Scientist: The target is a metallopeptidase from an unclassified Caudoviricetes virus, possibly just one domain: MLELKTTIQVKIHNNTYNVHLVDEHSKYLIMDDGETHCGITNFVTKNIYIRNDLNDDSLKYTLYHEITHAYIESYGLLQVDWDDEIVADFVANYMIDIFKTIDEITSKLRKVVVNYETNKKKNNKHNF

The starting design is a 63-residue minibinder: METPIEILQKLAKEIFRIAKKSGKESIETLVDIIQILFMVYDAIQAGDDNYLEDVDERLKFIF

How does it sit?

Colleague: Every structure and outcome here is computed rather than measured. The binder's first helix runs along the target's Trp82 to Ile96, with Lys13 and Arg17 forming salt bridges to target Glu85 and Asp84. Its second helix lies against the target helix spanning Lys60 to Ile72, and also reaches target Met95 and Phe99.

Scientist: Is binding preserved, improved, or reduced following p.Phe16Asn and p.Ile34Met?

Colleague: Reduced, the predictions say. Met34 adds contacts with target Val91 and Met95. Asn16 hydrogen-bonds to target Asp84 and the Trp82 backbone, but gives up the ring that covered Trp82 through Asp84, possibly the greater loss.

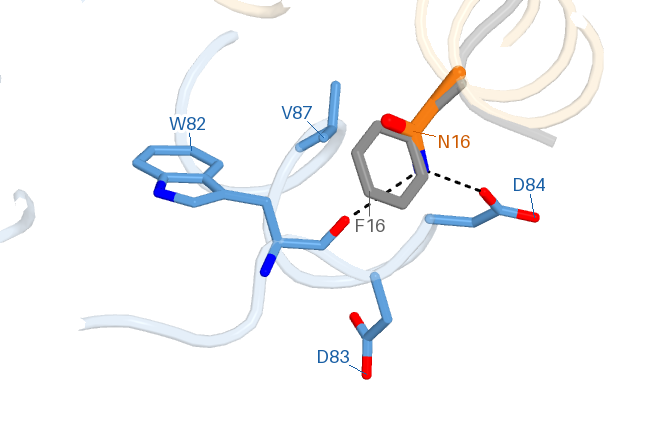
p.Phe16Asn beside target Trp82, Asp83, Asp84 and Val87, with the old side chain gray, the new orange and target residues blue. Throughout, dashed lines are the polar contacts of just the one model drawn; some don't hold up in repeat predictions, and the text doesn't count them.

Scientist: How does binding shift, if at all, with p.Phe16Tyr and p.Phe38Leu?

Colleague: Predicted binding shifts upward. Tyr16 keeps the aromatic packing and adds a hydrogen bond to the target's Trp82 backbone. The smaller Leu38 still reaches target Tyr64, Met95, Ile98 and Phe99. Either could be responsible, and both carry forward in the best design so far.

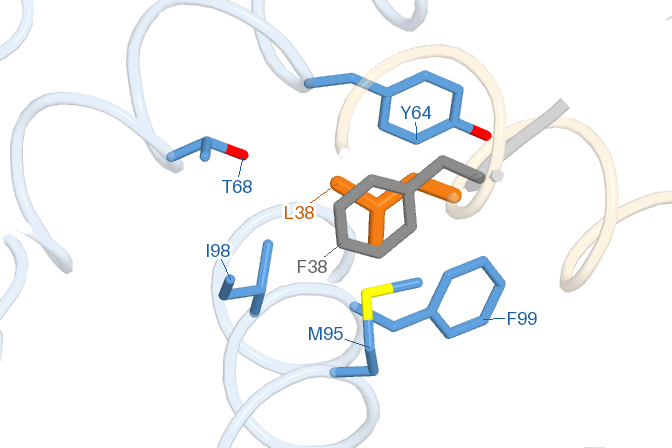
p.Phe38Leu among target Tyr64, Met95, Ile98 and Phe99.

Scientist: Is binding impaired by p.Ile5Tyr and p.Arg17Trp?

Colleague: Yes, severely, as modelled. In the first helix, Tyr5 keeps target Ile96 but loses Ala92, while Trp17 finds no lasting partner. Losing arginine's salt bridge to target Asp84 plausibly contributes.

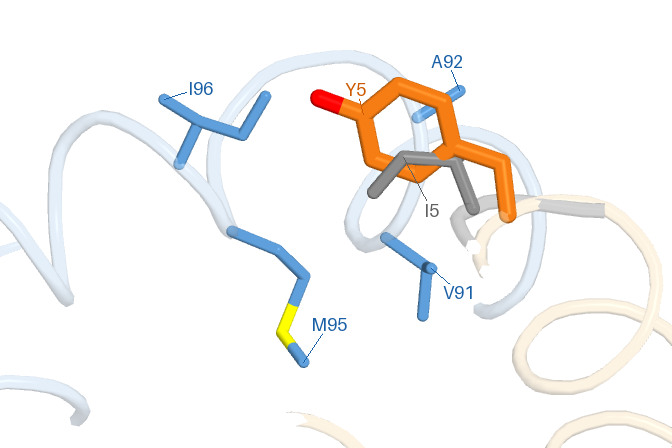
p.Ile5Tyr near target Ala92 and Ile96.

Scientist: Is the mutant with p.Arg17Asn and p.Leu38Ile likely to gain or lose affinity?

Colleague: It is expected to lose affinity. Asn17 hydrogen-bonds to target Asp84 but cannot pair with its charge. Ile38 keeps leucine's partners, though binder Asp42 loses its hydrogen bond to target Tyr64.

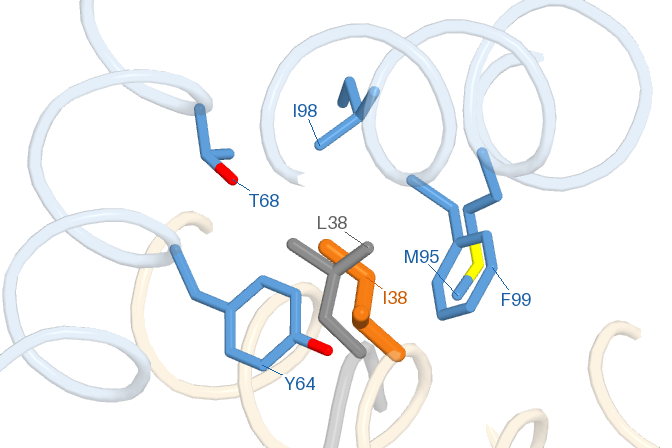
p.Leu38Ile among target Tyr64, Met95, Ile98 and Phe99.

Scientist: Would p.Gln9Arg and p.Gln35Lys be worth keeping?

Colleague: No, computed binding declines. The glutamines, one on each helix, hydrogen-bonded to the target backbone at Ala88 and Tyr61 respectively. Both bonds disappear, and Arg9's new salt bridge to target Asp89 apparently cannot compensate.

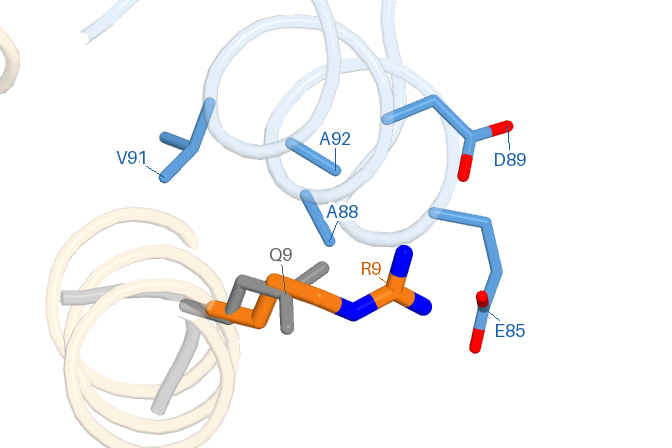
p.Gln9Arg near target Ala88, Asp89 and Val91.

Scientist: What would you anticipate from p.Ala12Gly and p.Asp42Glu?

Colleague: Essentially no predicted change. Ala12 only grazed the target, as does glycine. The longer Glu42 preserves the salt bridge to target Lys60 and the hydrogen bond to Tyr64. Neither substitution is adopted here.

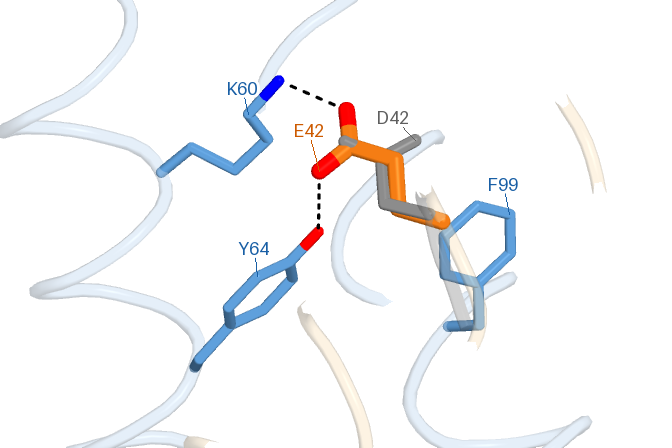
p.Asp42Glu beside target Lys60, Tyr64 and Phe99.

Scientist: Do p.Gln9Glu and p.Gln35Arg preserve, improve, or reduce binding?

Colleague: They reduce it in the models. Glu9 and Arg35 still lie against the target, but both backbone hydrogen bonds vanish again. Position 9 has now carried either charge, suggesting that the neutral amide matters, though position 35 changed each time too.

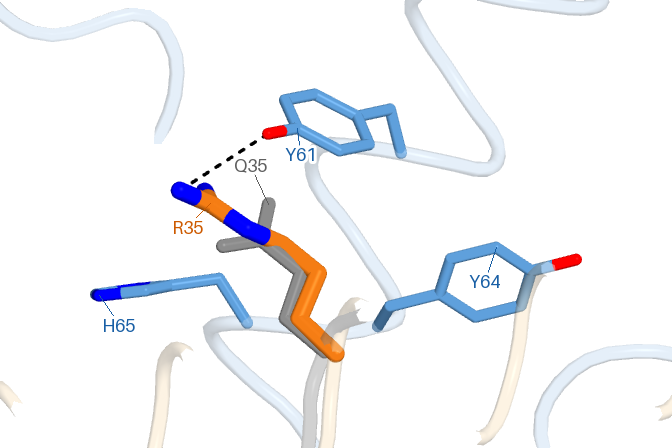
p.Gln35Arg against target Tyr61, Tyr64 and His65.

Scientist: Could you tell me how binding shifts with p.Lys13Arg, p.Tyr16Phe, p.Leu30Gln and p.Met39Ile?

Colleague: It isn't predicted to shift appreciably. Arg13 retains the salt bridge to target Glu85, and Ile39 still meets target Tyr61 and Tyr64. Phe16 loses the backbone hydrogen bond and Gln30 loses target Val87, so neither contact seems indispensable.

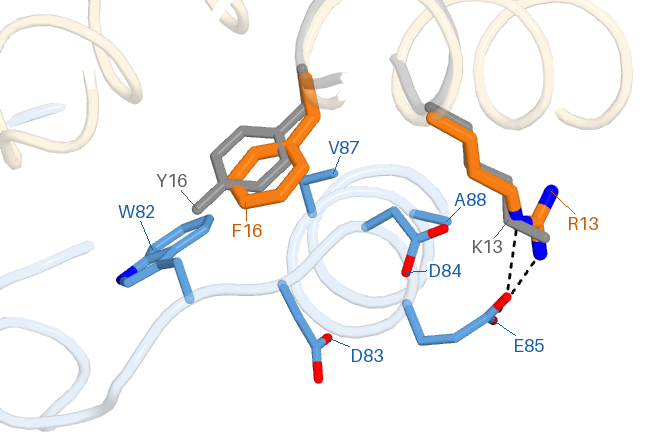
p.Tyr16Phe and p.Lys13Arg near target Trp82, Asp84, Glu85 and Val87.

Scientist: Do p.Ile27Val and p.Glu28Tyr impair binding?

Colleague: Yes, predicted binding suffers. Early in the second helix, the shorter Val27 loses target Trp82. Tyr28 rests on target His69, where glutamate had only brushed His65 and His69. Lost hydrophobic contact or lost charge could be responsible.

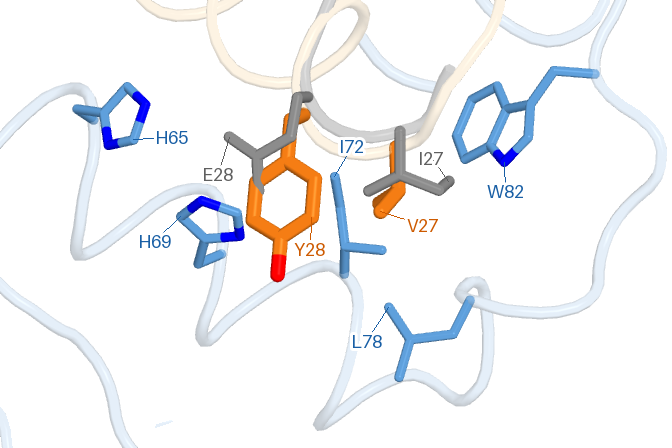
p.Ile27Val and p.Glu28Tyr near target His65, His69, Leu78 and Trp82.

Scientist: Assess whether p.Lys13Phe with p.Leu38Glu gains or loses affinity.

Colleague: A loss is predicted. Phe13 cannot form the salt bridge to target Glu85. Glu38 turns to target Lys60 and Tyr64 for polar bonds, abandoning hydrophobic Met95 and Ile98. Binder Gln9 and Tyr16 also lose their hydrogen bonds to the target backbone.

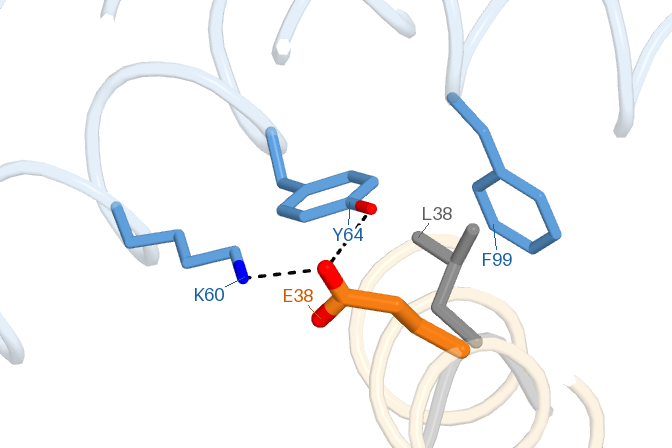
p.Leu38Glu near target Lys60, Tyr64 and Phe99, with the old binder laid onto the new pose.

Scientist: If p.Tyr16Lys, p.Lys20Glu, p.Met39Ile and p.Tyr41Phe were adopted, would they help?

Colleague: No, modelled binding falls sharply. Lys16 keeps the backbone hydrogen bond but no longer packs against target Trp82 or Asp84. Glu20 puts negative charge near that same Asp84, probably repelling it. Ile39 and Phe41 keep their predecessors' contacts, so suspicion falls on the first two.

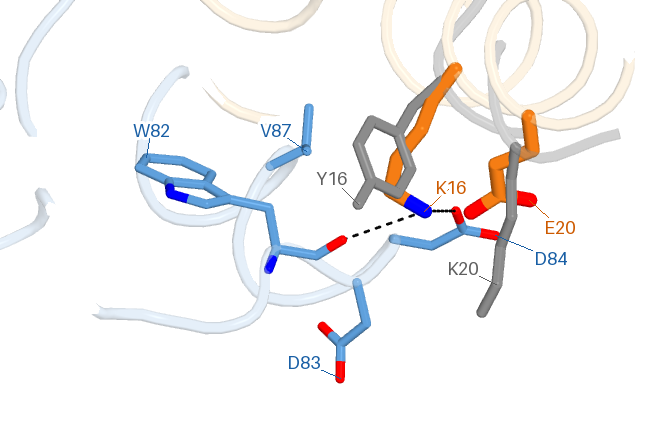
p.Tyr16Lys and p.Lys20Glu near target Trp82, Asp83, Asp84 and Val87.

Scientist: What outcome would you expect from p.Ile5Met, p.Leu8Trp, p.Arg17Tyr and p.Glu28Leu?

Colleague: A steep predicted decline. Met5 adds target Val91 and Trp8 settles on target Met95, but Tyr17 and Leu28 make no stable contact. Every replacement of Arg17 has accompanied a decline, which points to its salt bridge, although it never changed alone.

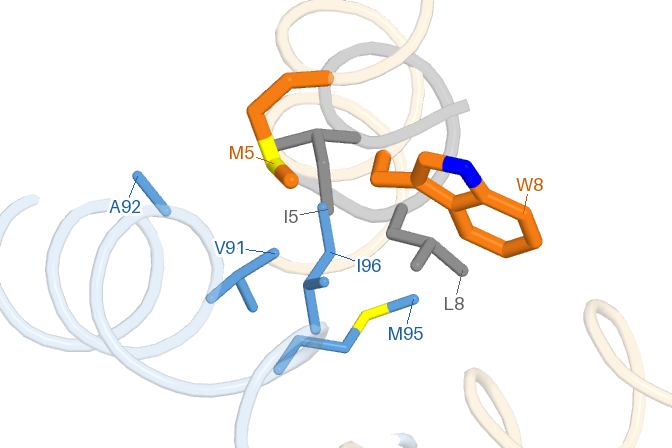
p.Ile5Met and p.Leu8Trp near target Val91, Ala92, Met95 and Ile96.

Scientist: Is binding preserved, improved, or reduced by p.Leu30Phe and p.Leu37Ile?

Colleague: Reduced, by prediction. In the second helix, Phe30 adds target Ile72 and Phe90 to leucine's Trp82 and Val87, and Ile37 sits more firmly on target Met95. These added contacts don't explain the decline.

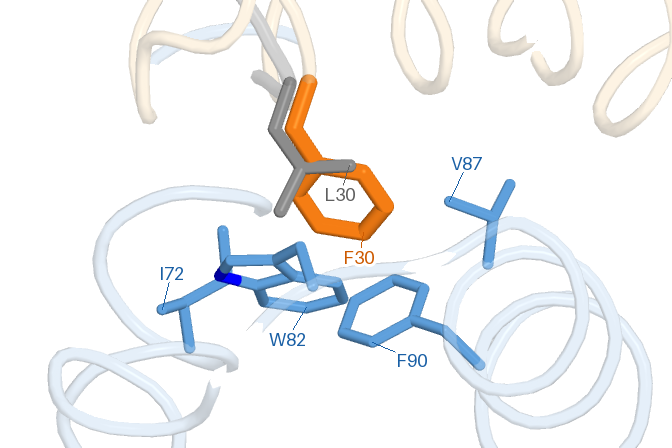
p.Leu30Phe among target Ile72, Trp82, Val87 and Phe90.

Scientist: Which way, if any, does binding shift with p.Gln35Tyr and p.Leu38His?

Colleague: Computed binding stays about level. Tyr35 loses the hydrogen bond to the target's Tyr61 backbone. His38 leaves target Met95 and Ile98, but hydrogen-bonds to Tyr64 and Asp103 and touches Ile102. Gains may offset losses, and the best design so far stands.

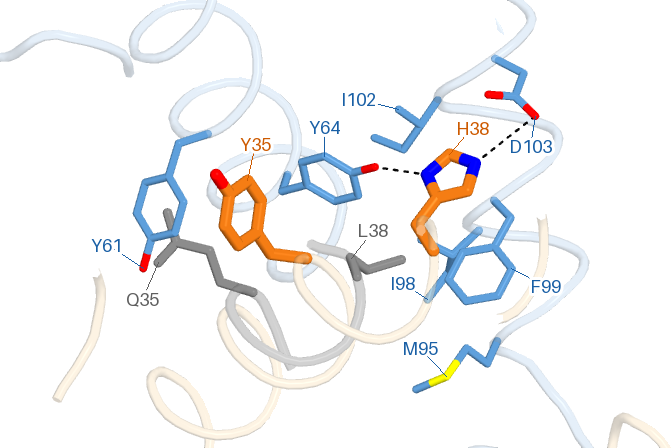
p.Leu38His and p.Gln35Tyr near target Tyr61, Tyr64, Phe99, Ile102 and Asp103.

Scientist: Is binding impaired by p.Ala12Gly, p.Ile34Phe, p.Tyr41Phe and p.Asp42Glu?

Colleague: Not at all; it is predicted to improve. Ile34 touched target Thr68 and Phe90, whereas Phe34 also reaches Ile72, Trp82, Val87, Val91 and Met95, apparently filling a hydrophobic hollow. Phe41 stays on target Phe99, and Gly12 with Glu42 was neutral earlier. That makes Phe34 the likeliest contributor, though it isn't isolated. All four join the best design so far.

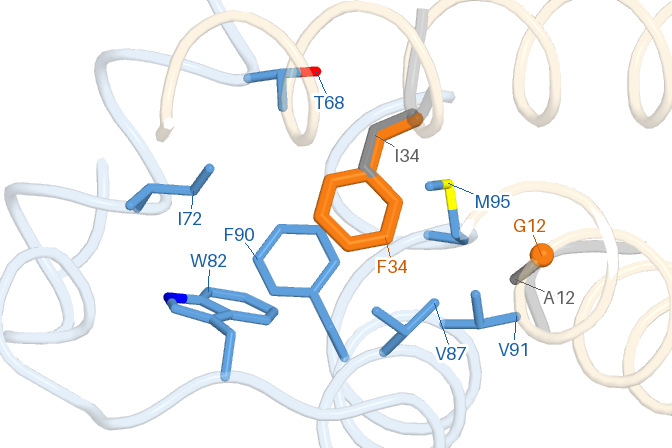
p.Ile34Phe and p.Ala12Gly near target Thr68, Trp82, Val87, Phe90 and Met95.

Scientist: Is affinity likely to be gained or lost with p.Lys13Arg and p.Met39Ile?

Colleague: Likely neither; predicted affinity holds. Arg13 preserves the charge pairing with target Glu85. Ile39 adds target Tyr64 to Tyr61, without evident benefit, so neither is kept.

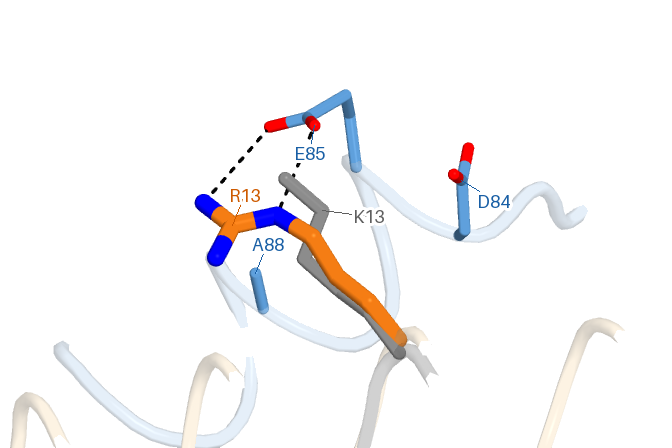
p.Lys13Arg beside target Asp84, Glu85 and Ala88.

Scientist: Would p.Lys13Arg and p.Glu57Lys be worth adopting?

Colleague: Not especially; modelled binding barely changes. Arg13 again does lysine's job at target Glu85. Position 57, in the binder's third helix, has no persistent target contact with either charge.

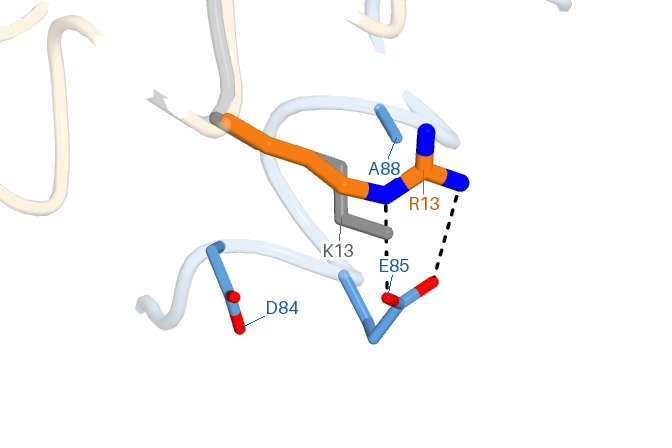
p.Lys13Arg near target Asp84, Glu85 and Ala88.

Scientist: Which design comes out best overall?

Colleague: The one carrying p.Ala12Gly, p.Phe16Tyr, p.Ile34Phe, p.Phe38Leu, p.Tyr41Phe and p.Asp42Glu. It is predicted to bind better than the start, with a confidently modelled interface. Its sequence is: METPIEILQKLGKEIYRIAKKSGKESIETLVDIFQILLMVFEAIQAGDDNYLEDVDERLKFIF

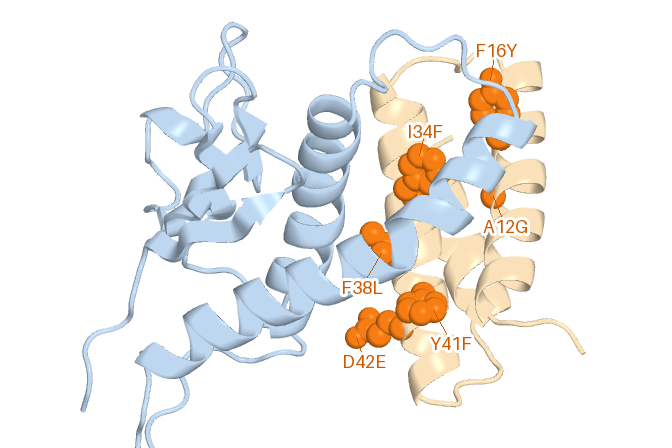
The final complex, with the target pale blue, the binder pale orange and side chains differing from the start as orange spheres.

Scientist: So what does this target want from a binder?

Colleague: The predictions favor a hydrophobic center with polar partners around it, though the evidence comes from combined substitutions. At the center, they favor binder Phe34 reaching target Val87, Phe90 and Met95, Leu38 against target Ile98 and Phe99, and an aromatic ring at 16 beside target Asp83 and Val87.

Around these, they favor Arg17 and either Lys13 or Arg13 facing target Asp84 and Glu85, Gln9 bonded to the target's Ala88 backbone, and an acid at 42 facing target Lys60. Binder position 35 does better with glutamine or tyrosine than with a positive charge, and 39 accepts methionine or isoleucine.

They disfavor removing the positive charges at 13 and 17, placing an acid near target Asp84, and putting glutamate at 38. Extra bulk also needs the right location: phenylalanine accompanies a predicted gain at binder position 34, but a loss at 30.